# Substitutions in a nanobody designed against FlbT

The target is the flagellar biosynthesis repressor FlbT from Acetobacteraceae.

Target sequence: MSETRSPRGAGRLVLDLRAGDRMLVNGAALQFKTRTSVMLSNRARFLFGKQIMSPEDARTPARRVYFAIQAAYIAEEDERDQFVAMARGLADEYAAATTSATARSVLALAIADLEIGDCWEAMRRVRVLFPHDDAMLNASAGAPVSAAAPS

Starting nanobody, numbered sequentially rather than by an antibody scheme: DVQLVESGGGLVQPGGSLRLSCAASGFPFSYFAMSWFRQAPGKEREFIGAISPLGGETYYADSEKGRFTISRDNSKNTLYLQMNSLRPEDTAVYYCAAILGVPGTSEEDYDYWGQGTLVTVSS

Predicted complex (target, then binder):
Amino acid sequence: MSETRSPRGAGRLVLDLRAGDRMLVNGAALQFKTRTSVMLSNRARFLFGKQIMSPEDARTPARRVYFAIQAAYIAEEDERDQFVAMARGLADEYAAATTSATARSVLALAIADLEIGDCWEAMRRVRVLFPHDDAMLNASAGAPVSAAAPS
Amino acid sequence: DVQLVESGGGLVQPGGSLRLSCAASGFPFSYFAMSWFRQAPGKEREFIGAISPLGGETYYADSEKGRFTISRDNSKNTLYLQMNSLRPEDTAVYYCAAILGVPGTSEEDYDYWGQGTLVTVSS
Repeated sequence: MSETRSPRGAGRLVLDLRAGDRMLVNGAALQFKTRTSVMLSNRARFLFGKQIMSPEDARTPARRVYFAIQAAYIAEEDERDQFVAMARGLADEYAAATTSATARSVLALAIADLEIGDCWEAMRRVRVLFPHDDAMLNASAGAPVSAAAPS
Repeated sequence: DVQLVESGGGLVQPGGSLRLSCAASGFPFSYFAMSWFRQAPGKEREFIGAISPLGGETYYADSEKGRFTISRDNSKNTLYLQMNSLRPEDTAVYYCAAILGVPGTSEEDYDYWGQGTLVTVSS
């Protein structure tokens, strides 16, 4: 799979897709059955490849929030509000548990985006916390002592 | 770590009913659309129907509409298939499957599968 910018227009993007590739665009979940090329003729807000989180990867506080927002993003209209509420609940749990003012600020902005229906922007904000989560979990679990203990 | 385990299959007479269950673990069940498929001996796996993550929408193959009802209980992490007016042609292994978000009708659309439960409809 590859991503190529075309010189023929501002914001135009060509994606080469293999059978089985997935893409989330404007709340639609697409799966490509055969090899193909897709051109986005104008700017589109999409998620592709590593940006689409699997349940196995949703194992840190920020990733659980991200995964819940992803579920809201692709939810049918009549179920979207419930997934937004789930995502808000996880964000509130994180905000209550963290000692980081920066993390609380990011979560507050992501919640504000959810309230106006902007799941894509909310996901983008929360992803900023993935390295922070990893650093905090490593610091919390391992203290600087390198003893033989795995972490 | 993801597990889907079907149960409730068995032998039933034509015209009878069965209720199948699919117990899910290892993932946040309420985020997933769920589906039932079946496979008769020598045939391809066939879509029966699906249900949205929170149960707001159900979808059925045209051939099964009216006889089968799909439901879920997210508090028990369980998917159900109620089958009524069973026919010998319904004899198959029944599988549950899961996908994040919106269900599809093809087996390659689904990421997680159970091992199946056998339903035999015979006199």

All structures and changes in binding described here are computed predictions, not measurements.

## Step 1: Y31F

Y31F, in the nanobody's CDR1, is predicted to be deleterious relative to the starting design. The tyrosine lies against a hydrophobic, helical patch formed by target F67, A68, A71, F83 and M86. Phenylalanine keeps the ring and lacks only the hydroxyl, yet the variant cannot be placed reliably on the target. No hydrogen bond from Y31 to the target is seen, so the contacts do not explain the loss. The start remains the running best.

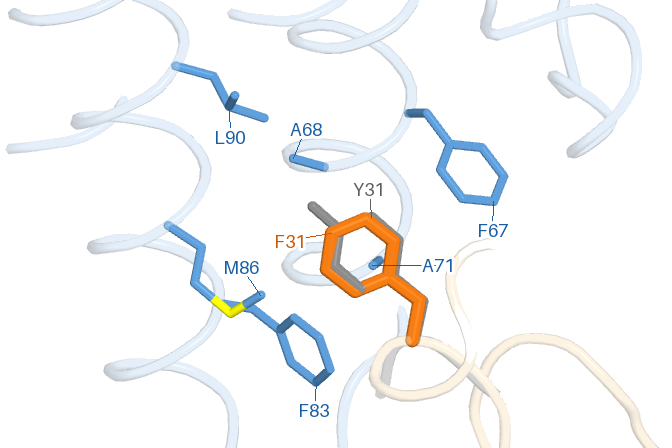
Y31F, with the old side chain in gray, the new one in orange, and target F67, A68, A71, F83, M86 and L90 in blue. Here and below, any dashes link polar atoms that lie close in one sampled model; only those that persist from model to model count as bonds in the text.

## Step 2: Y31V

With Y31V, predicted affinity is much lower. The model gives no dependable binding geometry, so there are no new contacts to inspect. A short, branched valine probably cannot span the patch from target F67 to M86 as tyrosine does, which would fit a heavier penalty than that for phenylalanine. Y31 stays.

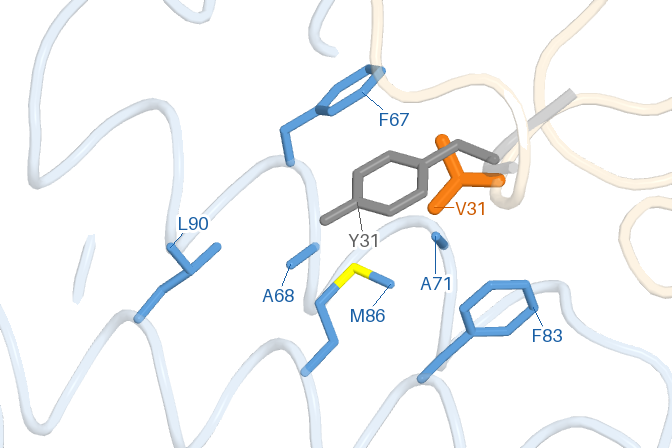
Y31V beside target F67, A68, A71, F83, M86 and L90.

## Step 3: Y31F and Y112F

Pairing Y31F with Y112F in CDR3 has a negative predicted effect. In the running best, binder Y112 rests against target P55 and E56 and hydrogen bonds to E56. Both substitutions remove a hydroxyl, and the resulting complex is uncertain. Because Y31F is deleterious alone, this step says little about position 112. Neither substitution is kept.

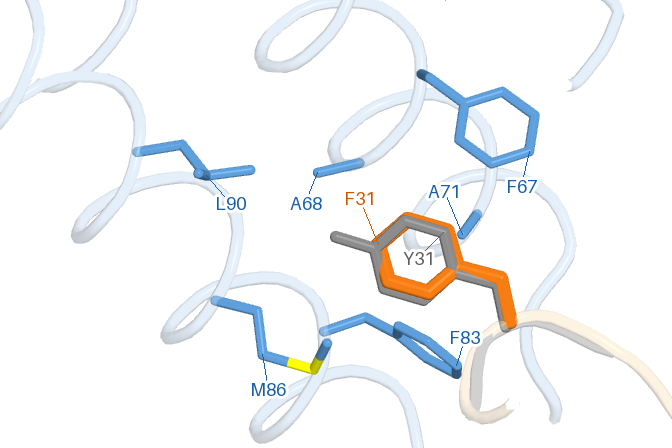
The Y31F substitution of this pair, with target F67, A68, A71, F83, M86 and L90.

## Step 4: L54F

L54F, in CDR2, is predicted to be severely damaging. The leucine fits against target E79, Q82 and F83 while its backbone hydrogen bonds to E79. With phenylalanine, no convincing arrangement of the two proteins emerges. A larger, rigid ring may fit poorly where the loop runs so close to the target helix. The running best keeps L54.

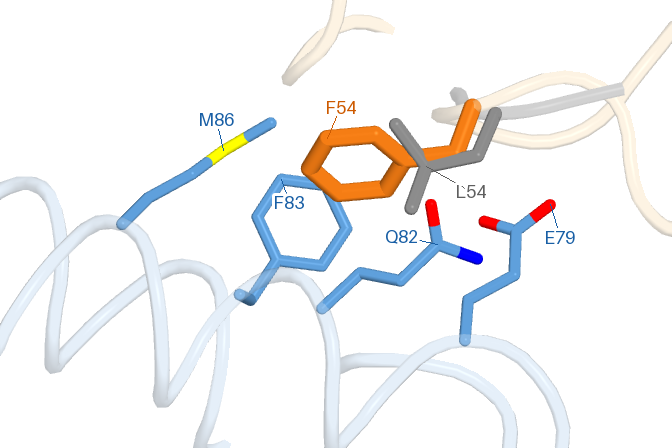
L54F laid onto the earlier design's pose, near target E79, Q82, F83 and M86.

## Step 5: Y31M and E108A

Predicted affinity is lower when Y31M is combined with E108A in CDR3. Binder E108 only grazes target Q31 and K33, whereas binder Y31 covers the hydrophobic patch. A flexible methionine may be a poor stand-in for the flat ring, but the variant's placement is unreliable and the two effects cannot be separated. Both substitutions are dropped.

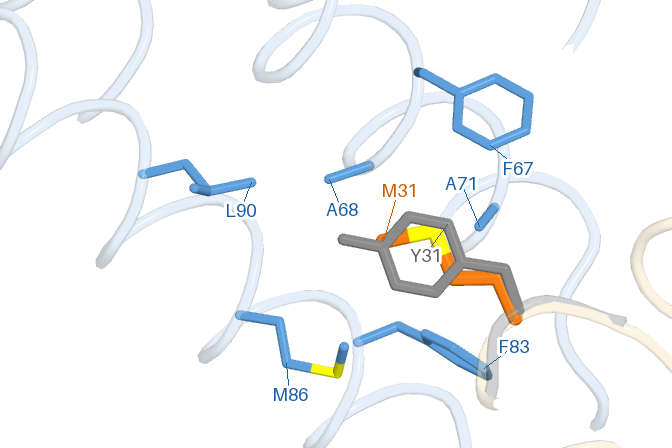
Y31M facing target F67, A68, A71, F83, M86 and L90.

## Step 6: E108Y

E108Y is predicted to be neutral. The glutamate's marginal contact with target Q31 and K33 gives way to a tyrosine with no consistent partner. In this background, little seems to be lost with the charge or gained with the ring. The start is still the running best.

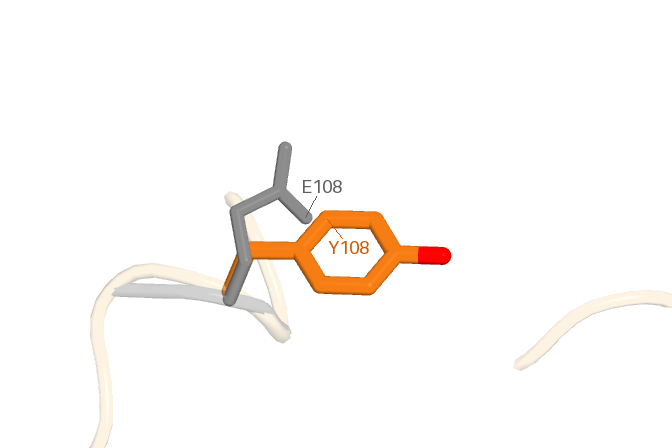
E108Y, with the old binder laid onto the new pose and no target residue near enough to draw.

## Step 7: Y59I

Y59I, in CDR2, leaves predicted affinity about the same. The tyrosine only brushes target E76, and isoleucine makes no lasting contact. A close approach between two negative charges, binder E57 and target D78, also disappears, without a net benefit. The substitution is not carried forward.

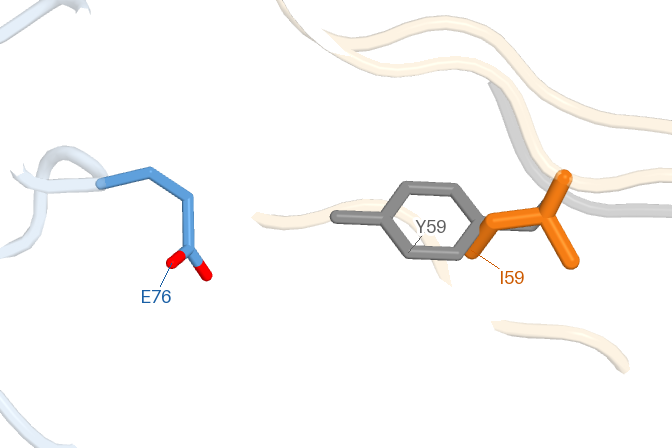
Y59I near target E76.

## Step 8: E57R

The modelled interface improves with E57R in CDR2. The glutamate sits near the like charge of target D78, whereas arginine forms a salt bridge with it. Easing that approach brings no net gain in step 7, so the added attraction probably matters here, beyond any relief of repulsion. The E57R variant becomes the running best.

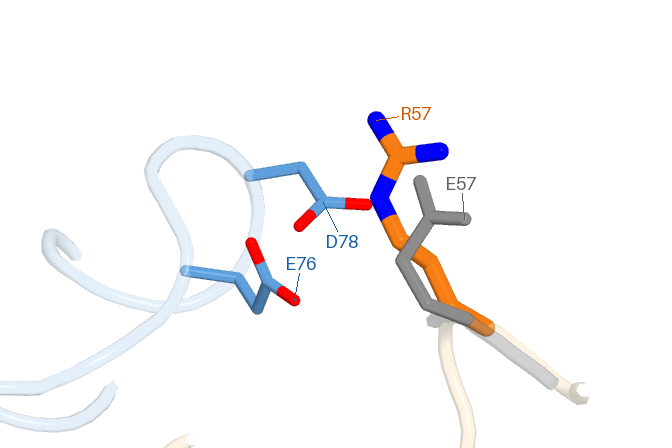
E57R alongside target E76 and D78.

## Step 9: Y31I and P53K

Together, Y31I in CDR1 and P53K in CDR2 have a strongly negative predicted effect. Both original residues touch target F83, and the variant has no trustworthy docked structure. Isoleucine removes the aromatic ring, while lysine brings a charge toward a hydrophobic surface and replaces a proline that may shape the loop. Either or both could be responsible, and neither is retained.

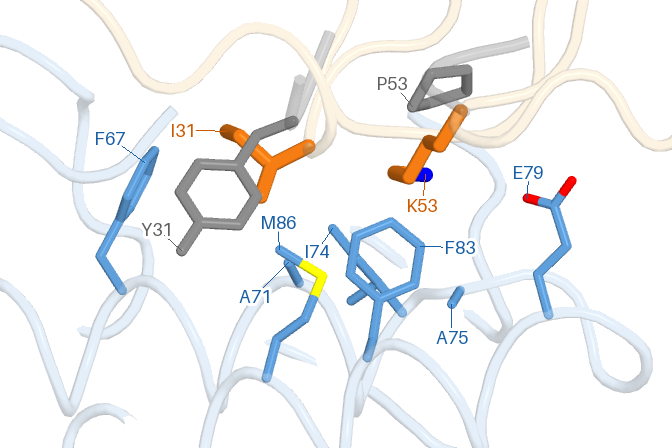
Y31I and P53K with target F67, A71, I74, A75, E79, F83 and M86.

## Step 10: G101F and Y112N

The CDR3 pair G101F and Y112N is predicted to be beneficial. Where glycine scarcely reaches target I74, phenylalanine lies against target F67, Q70, A71 and I74. Asparagine at 112 has no stable partner, giving up the tyrosine's contact with target P55 and its hydrogen bond to target E56.

Other contacts shift as well. Binder L100 now meets target P55, binder F27 leaves it, and binder P28 and F32 lose target F67. The new ring's burial against the helix plausibly outweighs these losses, although neither substitution is tested alone. Both join E57R in the running best.

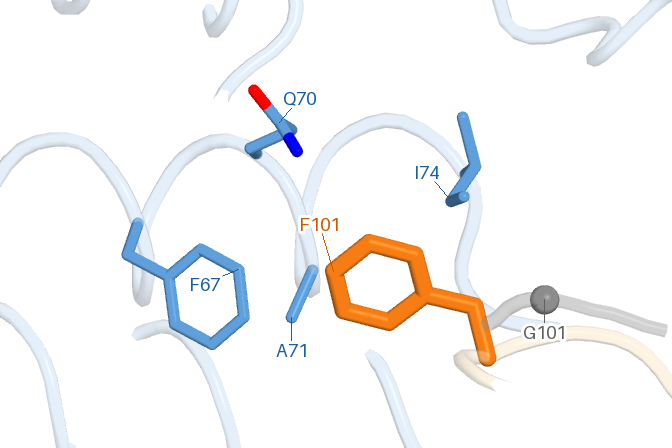
G101F against target F67, Q70, A71 and I74.

## Step 11: L54Y

With L54Y, the modelled interface deteriorates. Tyrosine preserves the leucine's backbone hydrogen bond to target E79 and its contacts with target E79, Q82 and F83. Elsewhere, binder R57 settles against target D78, but binder F101 loses target Q70, and the salt bridge from binder D109 to target K33 breaks. Taken with L54F, this suggests that a ring at 54 disturbs how the nanobody sits. Leucine stays.

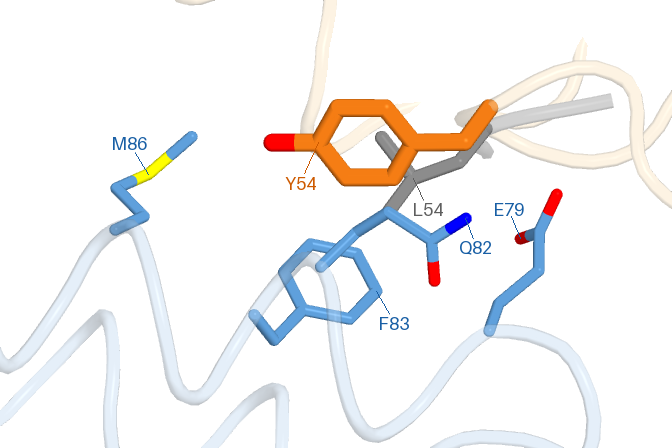
L54Y next to target E79, Q82, F83 and M86.

## Step 12: G56S

G56S, in CDR2, is predicted to be tolerated, with no clear change in affinity. Serine keeps the glycine's backbone hydrogen bond to target E79 and adds side-chain hydrogen bonding and packing with the same residue. The cost of removing water from these polar groups, or of restricting the turn, may cancel the gain. The running best retains glycine.

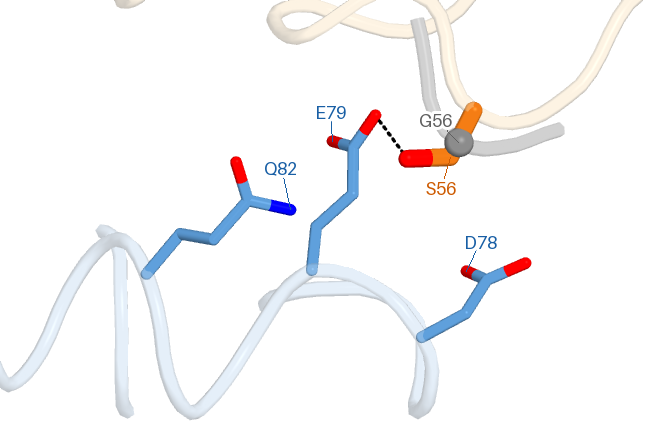
G56S with target D78, E79 and Q82.

## Step 13: S30I and R57I

Combining S30I in CDR1 with R57I in CDR2 lowers predicted affinity. Binder S30 skims target M86 and F83, and isoleucine makes firmer contact with M86. Binder R57 forms salt bridges with target E76 and D78 in the running best, while isoleucine touches those acids without offering an opposite charge. That lost attraction is the likelier cause. The pair is set aside.

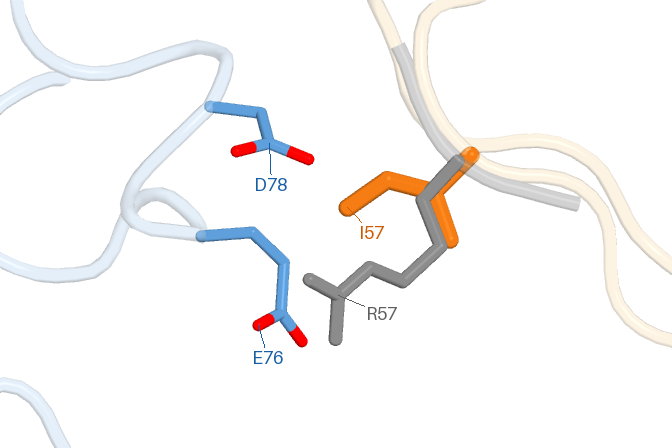
R57I beside target E76 and D78.

## Step 14: S30I

On its own, S30I is predicted to be neutral. Isoleucine again turns a glancing contact with target M86 into a closer one, while binder D109 loses its salt bridge to target K33. The result points to R57I as the main liability in step 13 and supports the value of a positive charge at 57. S30I is not adopted.

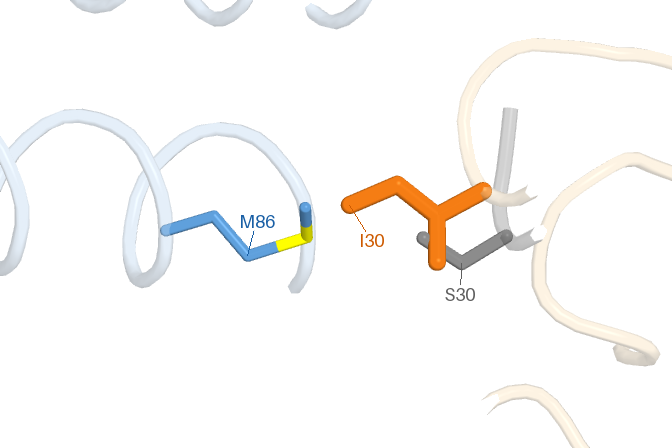
S30I near target M86.

## Step 15: S52D

The predicted effect of S52D, in CDR2, is negative. Serine hydrogen bonds to target E79. Aspartate loses that bond and puts a negative charge near target D78 and E79, so this acidic stretch appears to suit a neutral donor better than another acid. S52 is kept.

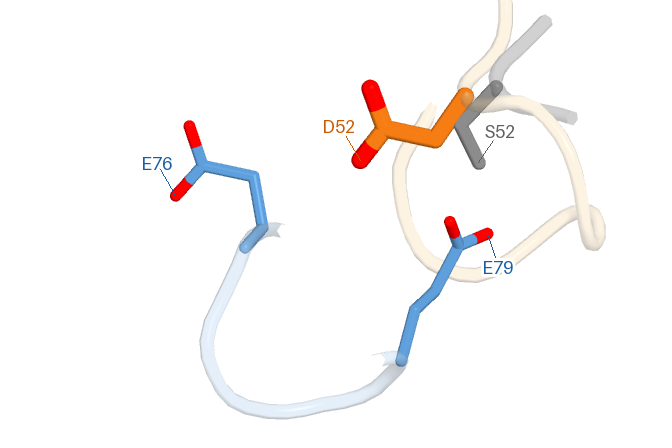
S52D with target E76 and E79.

## Step 16: E108Y

Made on the current running best, E108Y is predicted to be highly deleterious. The glutamate has only slight contact with target K33, yet the tyrosine variant cannot be positioned with any certainty. The same substitution is neutral in step 6, without E57R, G101F and Y112N. The contacts do not explain the difference, but tolerance in one background evidently need not transfer to another. E108 remains.

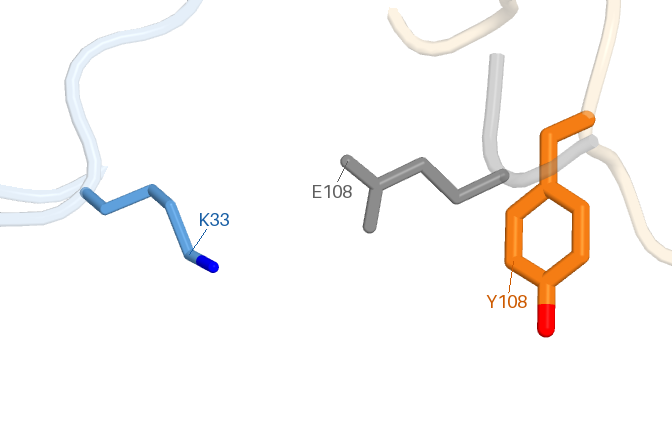
E108Y near target K33.

## Step 17: D109L

D109L, in CDR3, is predicted to be advantageous. It removes the salt bridge to target K33, and the leucine itself only lightly touches target R22, A29 and Q31. The new packing appears elsewhere in the loop: binder F101 and V102 reach target L24, and V102 also meets target G27. The substitution may let CDR3 settle closer to this nonpolar surface. Breaking the salt bridge is unlikely to suffice, since that also happens in steps 11 and 14 without benefit. D109L enters the running best.

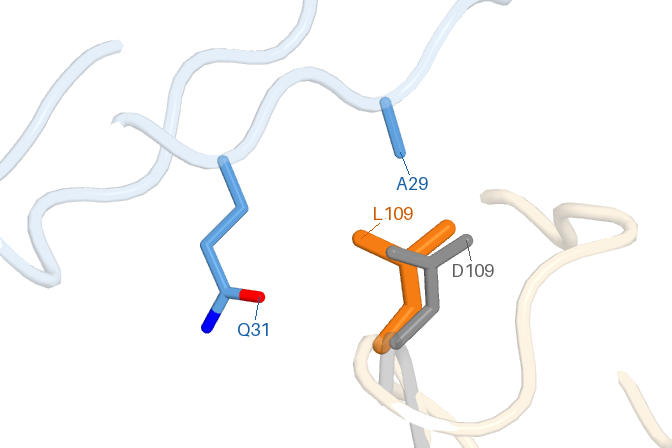
D109L, with the old binder laid onto the new pose, beside target A29 and Q31.

## The resulting design

The best design overall carries E57R, G101F, D109L and Y112N. Its predicted affinity is much higher than that of the start, and its interface is modelled with confidence.

Final sequence: DVQLVESGGGLVQPGGSLRLSCAASGFPFSYFAMSWFRQAPGKEREFIGAISPLGGRTYYADSEKGRFTISRDNSKNTLYLQMNSLRPEDTAVYYCAAILFVPGTSEELYDNWGQGTLVTVSS

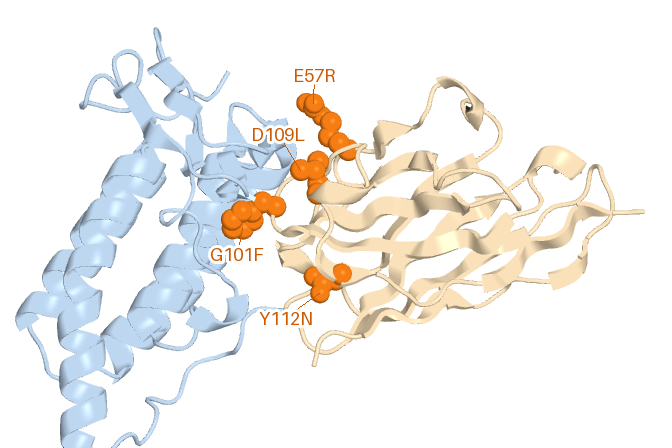
The whole final complex, with the target in pale blue, the nanobody in pale orange, and side chains that differ from the start as orange spheres.

## What FlbT wants from a binder

The predictions favor broad coverage of the target's hydrophobic surface. At binder position 31, facing target F67, A68, A71, F83 and M86, they prefer tyrosine, and every variant that replaces it fares worse. In CDR3, the favored design puts an aromatic ring at 101 against target L24, F67, Q70, A71 and I74, flanked by the aliphatic L100 and V102. Leucine is preferred to aspartate at binder 109, apparently through its influence on this packing. Binder P28 and F32 cover target P55, and binder D111 pairs with target R22, though these positions are untested.

Opposite the target's acidic E76, D78 and E79, the predictions favor hydrogen bond donors and positive charge in CDR2. Binder S52 and the backbone of residues 54 to 56 hold target E79, while binder P53 and L54 lie against target F83. Arginine suits position 57, where it bridges to target E76 in the final model.

The predictions argue against acidic side chains at binder 52 or 57, aromatic rings at 54, and tyrosine at 108 in the later background. They are indifferent to the extra contacts from S30I and G56S, so an added contact is best judged by its modelled effect on the whole interface.